Side-chain replacements in an antibody Fv against a response regulator receiver

A tyrosine on a strand, flanked by helices, marks this site on the target, a response regulator receiver from Chloroflexaceae.

Target sequence: MADSDILLIEDSPSQALNFRLMLERAGYQVQVAPDGLTGWRTARTQLPRMILLDIDLPALDGFQVLSRLKRDQQTRNIPVVMLTHRDRIDSVQRALDLGANDYLFKDDVPYELLNVVSQILALSGQE

Starting Fv: VH: QVQLVQSGAEVKKPGSSVKVSCKTSGGDINNFAINWVRQAPGQGPEWMGRVNPASGYTNYAQKFQGRITITADKSTSTAYMELSSLTSEDTAIYYCARSPAGSTVSPLDYWGQGTLVTVSS VL: QSVLTQPPSASGTPGQRVTISCSGSSSNIGSLYVNWYQHLPGTAPKLLMSSNDKRPSGVPARFSGSKSGTSASLAISGLRSEDEADYYCASWELNKRSWVFGGGTKLTVL

Computed backbone of the complex, before any changes:
Amino acid sequence: MADSDILLIEDSPSQALNFRLMLERAGYQVQVAPDGLTGWRTARTQLPRMILLDIDLPALDGFQVLSRLKRDQQTRNIPVVMLTHRDRIDSVQRALDLGANDYLFKDDVPYELLNVVSQILALSGQE
Amino acid sequence: QVQLVQSGAEVKKPGSSVKVSCKTSGGDINNFAINWVRQAPGQGPEWMGRVNPASGYTNYAQKFQGRITITADKSTSTAYMELSSLTSEDTAIYYCARSPAGSTVSPLDYWGQGTLVTVSS
Amino acid sequence: QSVLTQPPSASGTPGQRVTISCSGSSSNIGSLYVNWYQHLPGTAPKLLMSSNDKRPSGVPARFSGSKSGTSASLAISGLRSEDEADYYCASWELNKRSWVFGGGTKLTVL
Repeated sequence: MADSDILLIEDSPSQALNFRLMLERAGYQVQVAPDGLTGWRTARTQLPRMILLDIDLPALDGFQVLSRLKRDQQTRNIPVVMLTHRDRIDSVQRALDLGANDYLFKDDVPYELLNVVSQILALSGQE
Repeated sequence: QVQLVQSGAEVKKPGSSVKVSCKTSGGDINNFAINWVRQAPGQGPEWMGRVNPASGYTNYAQKFQGRITITADKSTSTAYMELSSLTSEDTAIYYCARSPAGSTVSPLDYWGQGTLVTVSS
Repeated sequence: QSVLTQPPSASGTPGQRVTISCSGSSSNIGSLYVNWYQHLPGTAPKLLMSSNDKRPSGVPARFSGSKSGTSASLAISGLRSEDEADYYCASWELNKRSWVFGGGTKLTVL
């Protein structure tokens, strides 16, 4: 069904590699999309079990990606966790209102990423 | 008819541990996280942490890191909170409460009756 | 010390309108929703208000909530003797990924 467990939509190659390695060491299969449009198209074709979505993307920003994912019948049930910098704290409610399942500040990733991912995937594993 | 039923009151000596149970009914335990909140005399409630019973993963408030362990047994629909190295400042009523498992910010919609833990010599 | 600030007490007579305030910061009330809990000592706390102003099923319409900036308010119109209870506001704290609560307001109906 899904070709990967996790789609990571992140435009920084170094952050994408860092997050990918953490997740792969924990046993998850990860695909990376470097921008919002590629990310949205990949989500529709691959139907990952969950999406990690950077709010600060070039071209199609993370809120626009989130809105498209949640309006599309094929993708709206895929859980989405928004990744953001702590100085964007004012945008977290907007992401949650658009249907994001959780948020994570990037400087918390070393301590929280795997716990957040496991909670989300336990819920979505009821197929 | 969601119900959370906690174990009875306990009296403990400083330096010991306490383990409080919370049996849930009236819903699928895999859909909810079980949270623990305490309230000491004269103070507001204090969130201690939670467990997701489906996966066993936990979140603990920083204040309790190193002293708290929250677990769940899906086969009995029961969550447990253990707090170690007790002092008199840990005297409080301890509550369990549930929240939907897929959302971090959903409210604590049903609570247990509370368990009084008294720490004295 | 409670992270959210509430007055420790409030009072009114039957039929009056009473408000209970709750003050927080940009990383909790300012960015996210406020919930309210009603607590009669010796019983389980009850979710009274969610998402700033949404009443759960079974909560009378005379309870209402609002939020402005980093502050929130619970209003009780048509005060009744059964409203005598402790009231707590709560919000998620984004920086600590934890629930934070007010110290509670003891409401007395005179």

Every structure and effect on binding here is a model's prediction, not a measurement. Numbering is sequential along each chain. Binder residues are labelled VH or VL; unlabelled residues belong to the target.

1. The variant combines VH p.Tyr57Lys, VH p.Ser103Asp and VL p.Arg97Gly. VH Tyr57 rests against helical Asn115 and Ser118, and VH Ser103 grazes Asn101. VL Arg97 forms salt bridges with Asp102 and Glu112 and hydrogen-bonds to the Tyr103 backbone. Per the model, the set probably impairs recognition severely. No reliable pose emerges. Removing a positive charge from an acidic patch is a plausible cause, though not isolated.

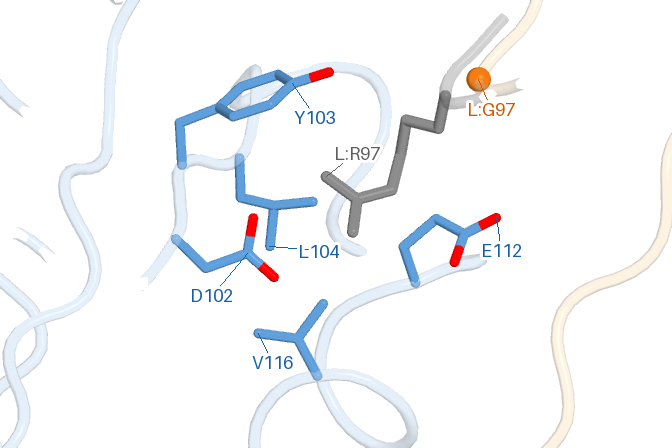
VL p.Arg97Gly is overlaid on the earlier pose near Asp102, Tyr103 and Glu112, with the old side chain gray, the new orange and target residues blue. Dashes in these pictures mark polar contacts in a single prediction; the description keeps to bonds found in a majority of the models.

2. VL p.Leu32Trp enlarges a residue brushing Gln93 and Leu96. VL p.Leu94Ile reshapes one nestled among Ile89, Val92, Tyr103 and Phe105. Predicted binding with the pair worsens sharply, and the Fv's placement is uncertain. Either the added bulk or the shifted branching may fit poorly.

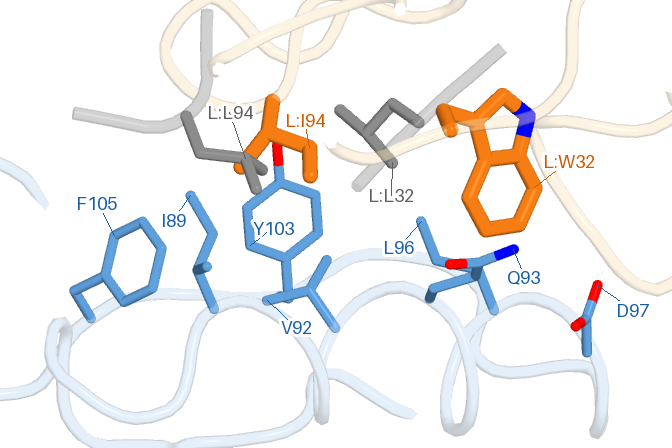
VL p.Leu94Ile and VL p.Leu32Trp appear with Ile89, Leu96, Tyr103 and Phe105.

3. VH p.Tyr57Ile removes the ring beside Asn115 and Ser118, while VL p.Leu32Arg puts charge near Gln93 and Leu96. The model flags this pair as probably far looser than the working design. Without a dependable pose, contacts cannot explain why.

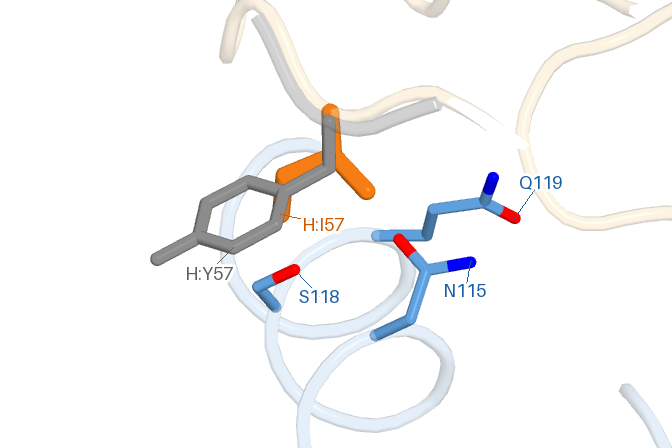
VH p.Tyr57Ile is overlaid on the earlier pose beside Asn115, Ser118 and Gln119.

4. VH p.Ser103Ile and VH p.Thr104Ile alter CDR-H3, where the serine grazes Asn101 and the threonine hydrogen-bonds to Asp102. Following these replacements, the modelled complex is far more stable, and the variant becomes the working design. VH Ile104 lies against Asp102 and Tyr103 and pairs backbones with Asn101, while VH Ile103 only skims the surface. Packing grows at Leu96, Asp97 and Gln119, although the VH Asn59 bond to Asn115 and the VL Arg97 bridge to Glu112 disappear. Nonpolar packing may seat the loop against the strand, but neither replacement is tested alone.

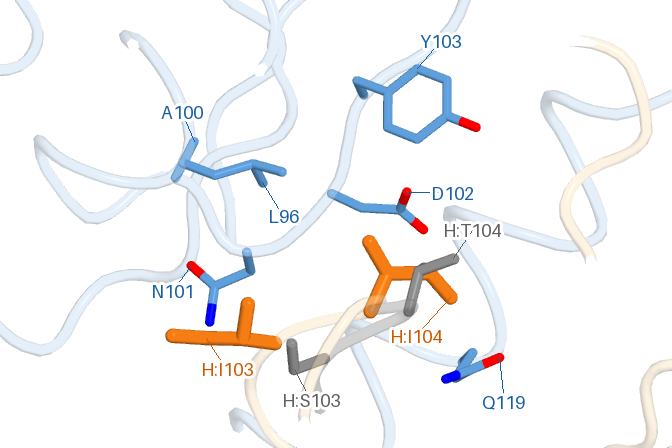
VH p.Thr104Ile and VH p.Ser103Ile appear with Leu96, Asn101, Asp102 and Tyr103.

5. VH p.Tyr57Ile comes with VL p.Ser31Asp. The tyrosine now touches Asn115, Ser118 and Gln119, and the serine touches Ile89. Engineered into the working design, the pair greatly loosens predicted binding. No trustworthy pose results; a carboxylate beside nonpolar Ile89 may contribute.

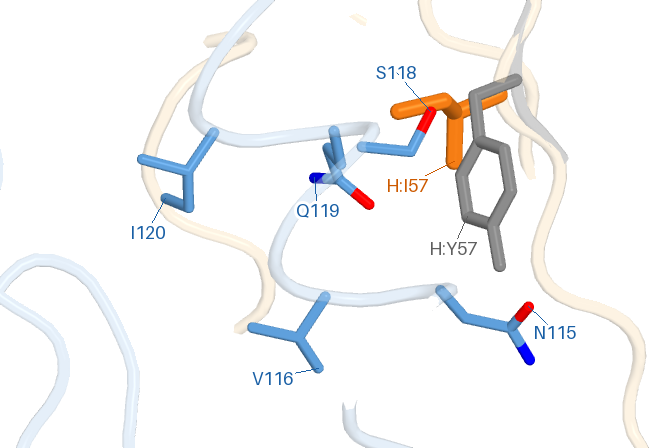
VH p.Tyr57Ile is overlaid on the earlier pose near Asn115, Ser118 and Gln119.

6. VH p.Tyr57Arg changes the same helix contact, and VL p.Leu32Phe replaces a leucine now resting on Gln93 and Leu96. Per the model, the pair probably impairs recognition severely. The pose is unresolved, leaving the cause open.

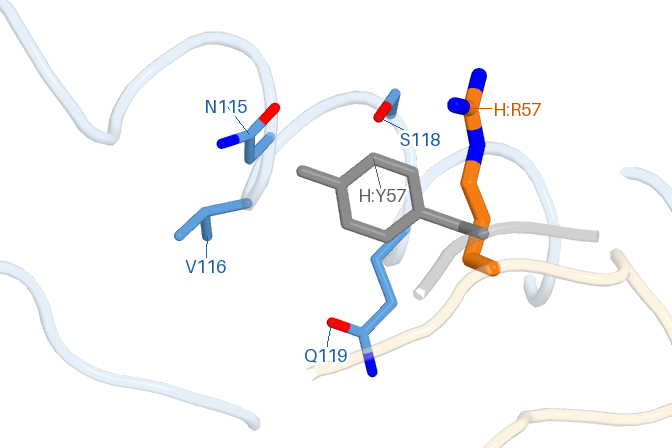
VH p.Tyr57Arg appears with Asn115, Ser118 and Gln119.

7. VH p.Gly102Ala adds a methyl where the backbone bonds to Asn101, and VL p.Asn95Asp charges a hydrogen-bond partner of Arg86. Predicted binding holds, and neither is kept. The backbone bond persists and VL Asp95 forms a salt bridge with Arg86, while VL Leu32 loses its Leu96 packing. The ion pair perhaps only repays the cost of shedding water.

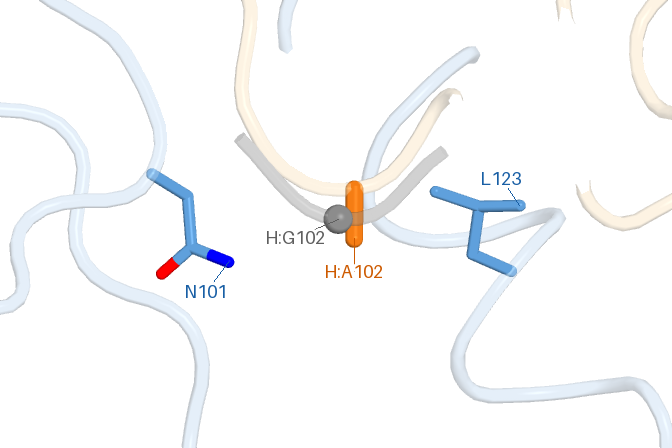
VH p.Gly102Ala appears with Asn101 and Leu123.

8. VH p.Ile103Tyr, VL p.Leu32Tyr and VL p.Leu94Trp introduce aromatic rings. The isoleucine skims Leu96, Ala100 and Asn101, VL Leu32 meets Gln93 and Leu96, and VL Leu94 occupies the nonpolar patch around Tyr103. The model flags the set as probably far looser than the working design. It finds no convincing pose, possibly because the rings crowd the interface.

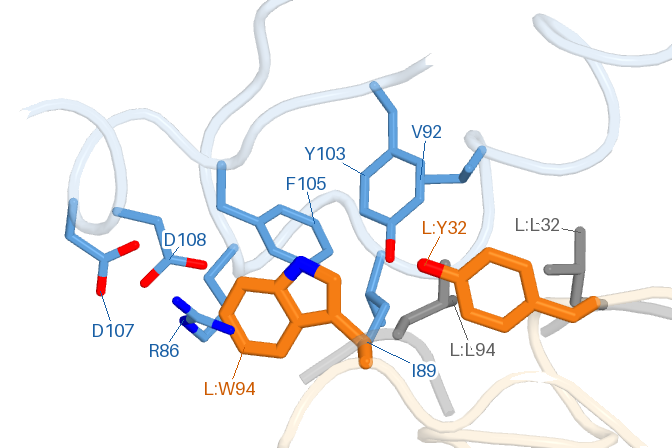
VL p.Leu94Trp and VL p.Leu32Tyr are overlaid on the earlier pose with Ile89, Val92, Tyr103 and Phe105.

9. VH p.Tyr57Arg accompanies VH p.Ile104Phe. The tyrosine lies along the Gln119 helix, and the isoleucine along Asn101, Asp102 and Tyr103. Following these replacements, the modelled complex is less stable. VH Arg57 merely grazes Ser118. VH Phe104 reaches Leu96 but loses the backbone bond to Asn101, suggesting that broader packing does not cover these losses.

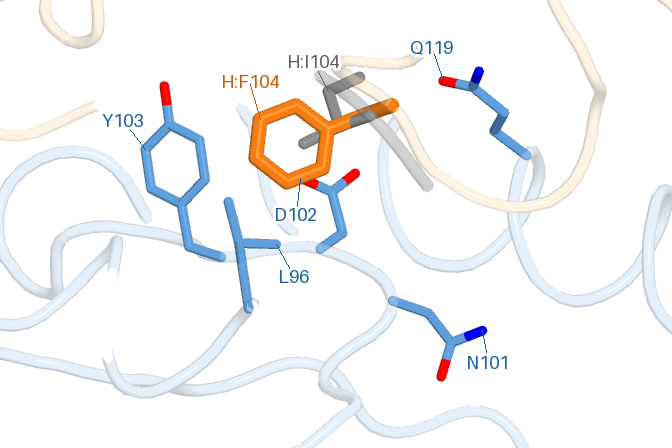
VH p.Ile104Phe appears with Leu96, Asn101, Asp102 and Tyr103.

10. VH p.Asn30Phe and VH p.Ile103Asp change light contacts, the former with Gln126 and the latter with Leu96, Ala100 and Asn101. Built into the working design, they loosen predicted binding. VH Phe30 finds no lasting partner, VH Asp103 brushes Asn101, and VH Ile104 loses its backbone bond. VL packing at Leu96 and Asp97 also recedes. An acid near Asp102 may unsettle CDR-H3.

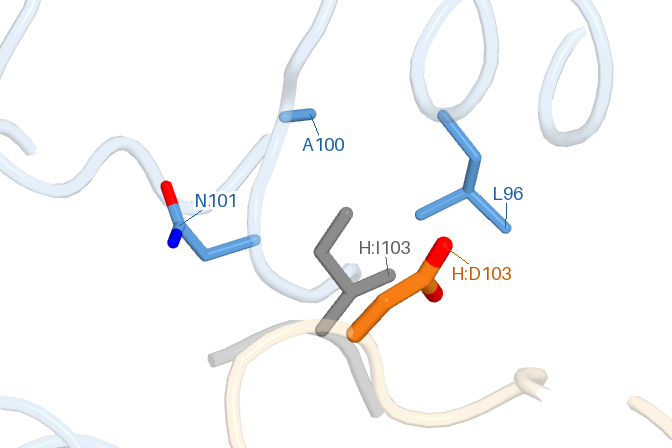
VH p.Ile103Asp appears with Leu96, Ala100 and Asn101.

11. The variant carries VH p.Asn52Gln, VH p.Tyr57Ala and VH p.Ala101Pro. The asparagine grazes Gln119 and Leu123, the tyrosine covers Asn115, Ser118 and Gln119, and the alanine meets Leu123. Per the model, the set probably enhances recognition, and all three enter the working design. VH Gln52 and VH Ala57 press against Gln119, VH Pro101 retains Leu123, and the VH Thr58 backbone gains a bond to Asn115, though VL Leu32 slips from Leu96. Alanine may let CDR-H2 approach the helix as lysine, isoleucine and arginine would not, but its share is unknown.

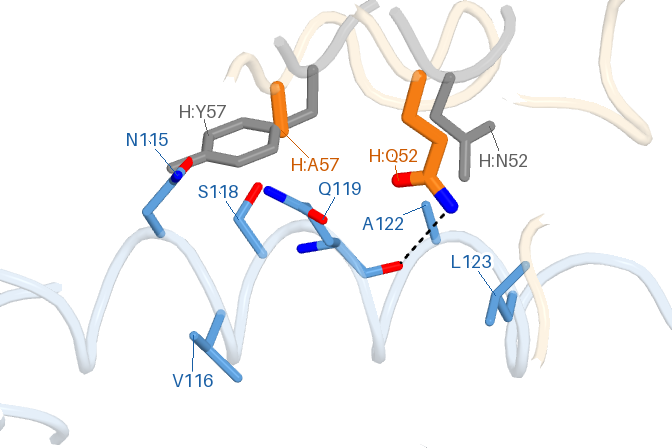
VH p.Tyr57Ala and VH p.Asn52Gln appear with Asn115, Gln119 and Leu123.

12. VH p.Asn30Asp alters a residue whose backbone now bonds to Gln126. VL p.Arg97Tyr replaces the arginine engaging Asp102, Glu112 and the Tyr103 backbone. Predicted binding with the pair worsens. VH Asp30 has no persistent contact, while VL Tyr97 hydrogen-bonds to Asp102 and leans on Tyr103. A neutral ring probably substitutes poorly for the Asp102 salt bridge.

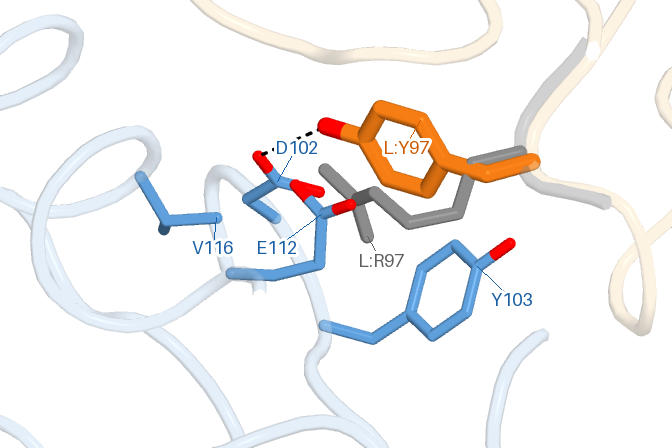
VL p.Arg97Tyr appears with Asp102, Tyr103 and Glu112.

13. VH p.Ser55Leu and VH p.Gly102Trp join VL p.Arg97Tyr. The serine skims Ser118, Gln119 and Ala122, the glycine backbone bonds to Asn101, and the arginine pairs with Asp102. The model flags the set as probably far looser than the working design. VH Leu55 reaches Ala122, VH Trp102 keeps the backbone bond, and VL Tyr97 again hydrogen-bonds to Asp102. Added bulk may compound the missing salt bridge.

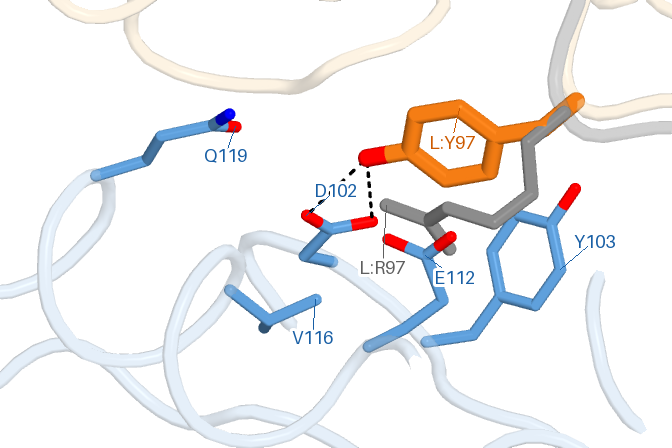
VL p.Arg97Tyr appears with Asp102, Tyr103, Glu112 and Gln119.

14. VL p.Tyr33Ser removes a ring that lies on Gln93 and hydrogen-bonds to Asp97, and VL p.Leu94Val shortens the leucine in the nonpolar patch. Following these replacements, the modelled complex is far less stable. VL Ser33 only brushes Gln93, VL Val94 misses Val92, and CDR-H3 loses its backbone bonds to Asn101. These VL side chains may therefore help position VH too.

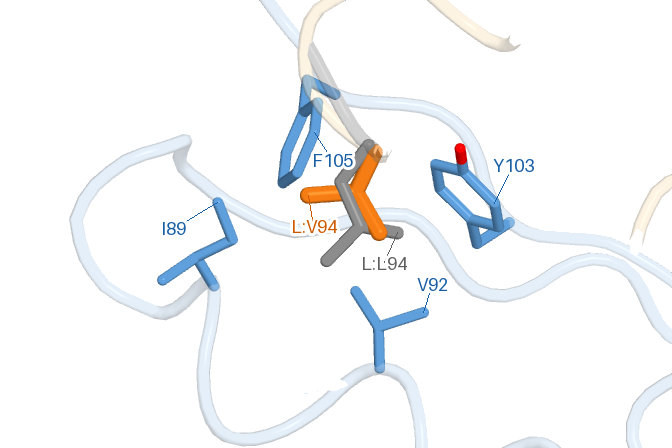
VL p.Leu94Val appears with Ile89, Val92, Tyr103 and Phe105.

15. VH p.Phe32Asp changes a CDR-H1 residue without lasting target contact, and VH p.Gly102Asn changes the glycine bonded to Asn101. Engineered into the working design, the pair tightens predicted binding and is carried forward. VH Asp32 remains unengaged and VH Asn102 keeps the same backbone bond, so contacts do not explain the gain.

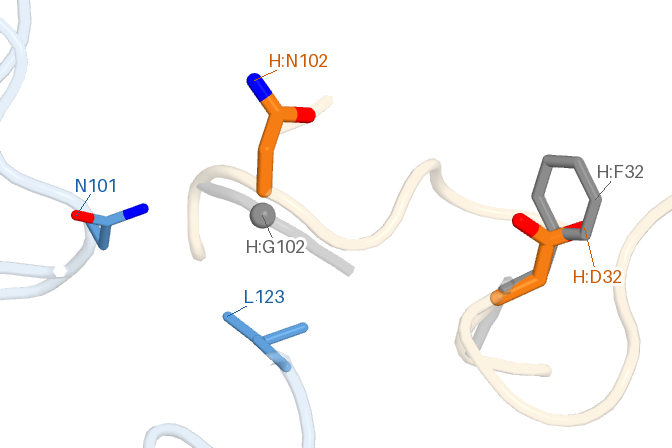
VH p.Gly102Asn and VH p.Phe32Asp appear with Asn101 and Leu123.

16. VL p.Tyr33Val replaces the partner of Gln93 and Asp97, while VL p.Asn52Asp alters a CDR-L2 residue with no regular partner. Per the model, the pair probably impairs recognition. VL Val33 scarcely reaches Gln93, and VL Asp52 gains no contact. As with serine, losing the tyrosine's reach is the likely cost.

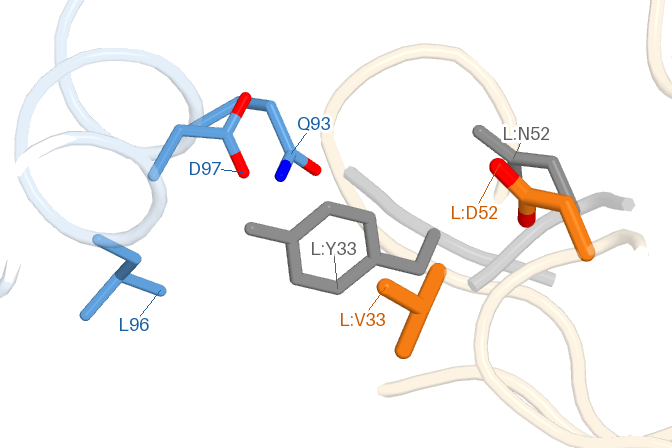
VL p.Tyr33Val and VL p.Asn52Asp appear with Gln93, Leu96 and Asp97.

17. VH p.Gln52Asp comes with VH p.Ser55Met. The glutamine lies against Gln119 and bonds to its backbone, and the serine skims the same helix. Predicted binding with the pair worsens. Neither new residue holds a contact. Hydrogen bonds from VH Arg50 and VH Asn59 to Gln119 vanish, as does that from VH Thr58 to Asn115, suggesting that CDR-H2 disengages as a unit.

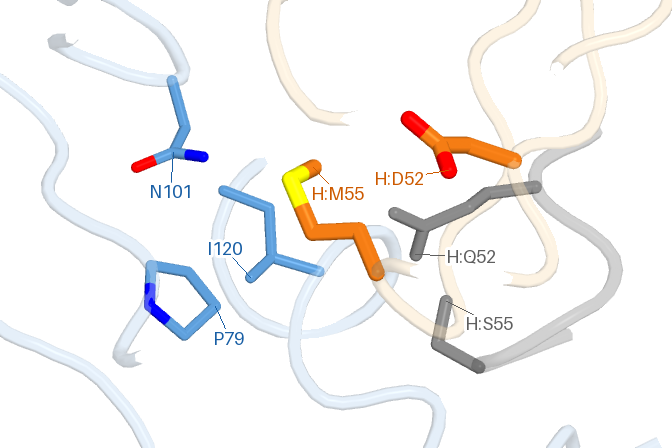
VH p.Gln52Asp and VH p.Ser55Met appear with Pro79, Asn101 and Ile120, with the old binder overlaid on the new pose.

The best design overall is variant 15, predicted to bind far better than the start and with a confidently modelled interface. It carries p.Phe32Asp, p.Asn52Gln, p.Tyr57Ala, p.Ala101Pro, p.Gly102Asn, p.Ser103Ile and p.Thr104Ile, all in VH.

Final Fv: VH: QVQLVQSGAEVKKPGSSVKVSCKTSGGDINNDAINWVRQAPGQGPEWMGRVQPASGATNYAQKFQGRITITADKSTSTAYMELSSLTSEDTAIYYCARSPPNIIVSPLDYWGQGTLVTVSS VL: QSVLTQPPSASGTPGQRVTISCSGSSSNIGSLYVNWYQHLPGTAPKLLMSSNDKRPSGVPARFSGSKSGTSASLAISGLRSEDEADYYCASWELNKRSWVFGGGTKLTVL

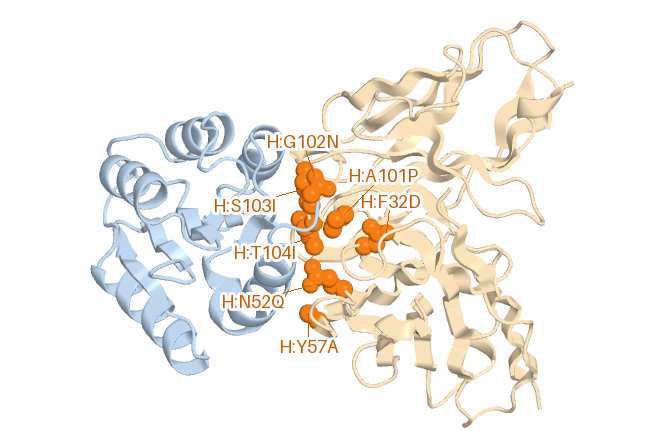
The final complex shows the target pale blue and the binder pale orange, with side chains that differ from the start as orange spheres.

The predictions favor a binder that surrounds Tyr103 and holds the flanking helices. In VL, that means Leu94 in the nonpolar patch, Trp92 against Tyr103, positive Arg97 opposite Asp102, and Tyr33 spanning Gln93 and Asp97. CDR-H3 fares best with aliphatic VH Ile103 and VH Ile104, backbone bonds to Asn101, and VH Pro101 against Leu123. At Gln119, the favored combination is the neutral amide of VH Gln52 with small VH Ala57. VH Asp32 and VH Asn102 are favored together, for no evident reason.

The predictions disfavor variants that enlarge VL Leu32, reshape VL Leu94, shorten VL Tyr33 or neutralize VL Arg97. They also disfavor lysine, arginine or isoleucine at VH position 57, and aspartate at VH positions 52 or 103. Every variant combines replacements, so these single-position preferences remain inferences.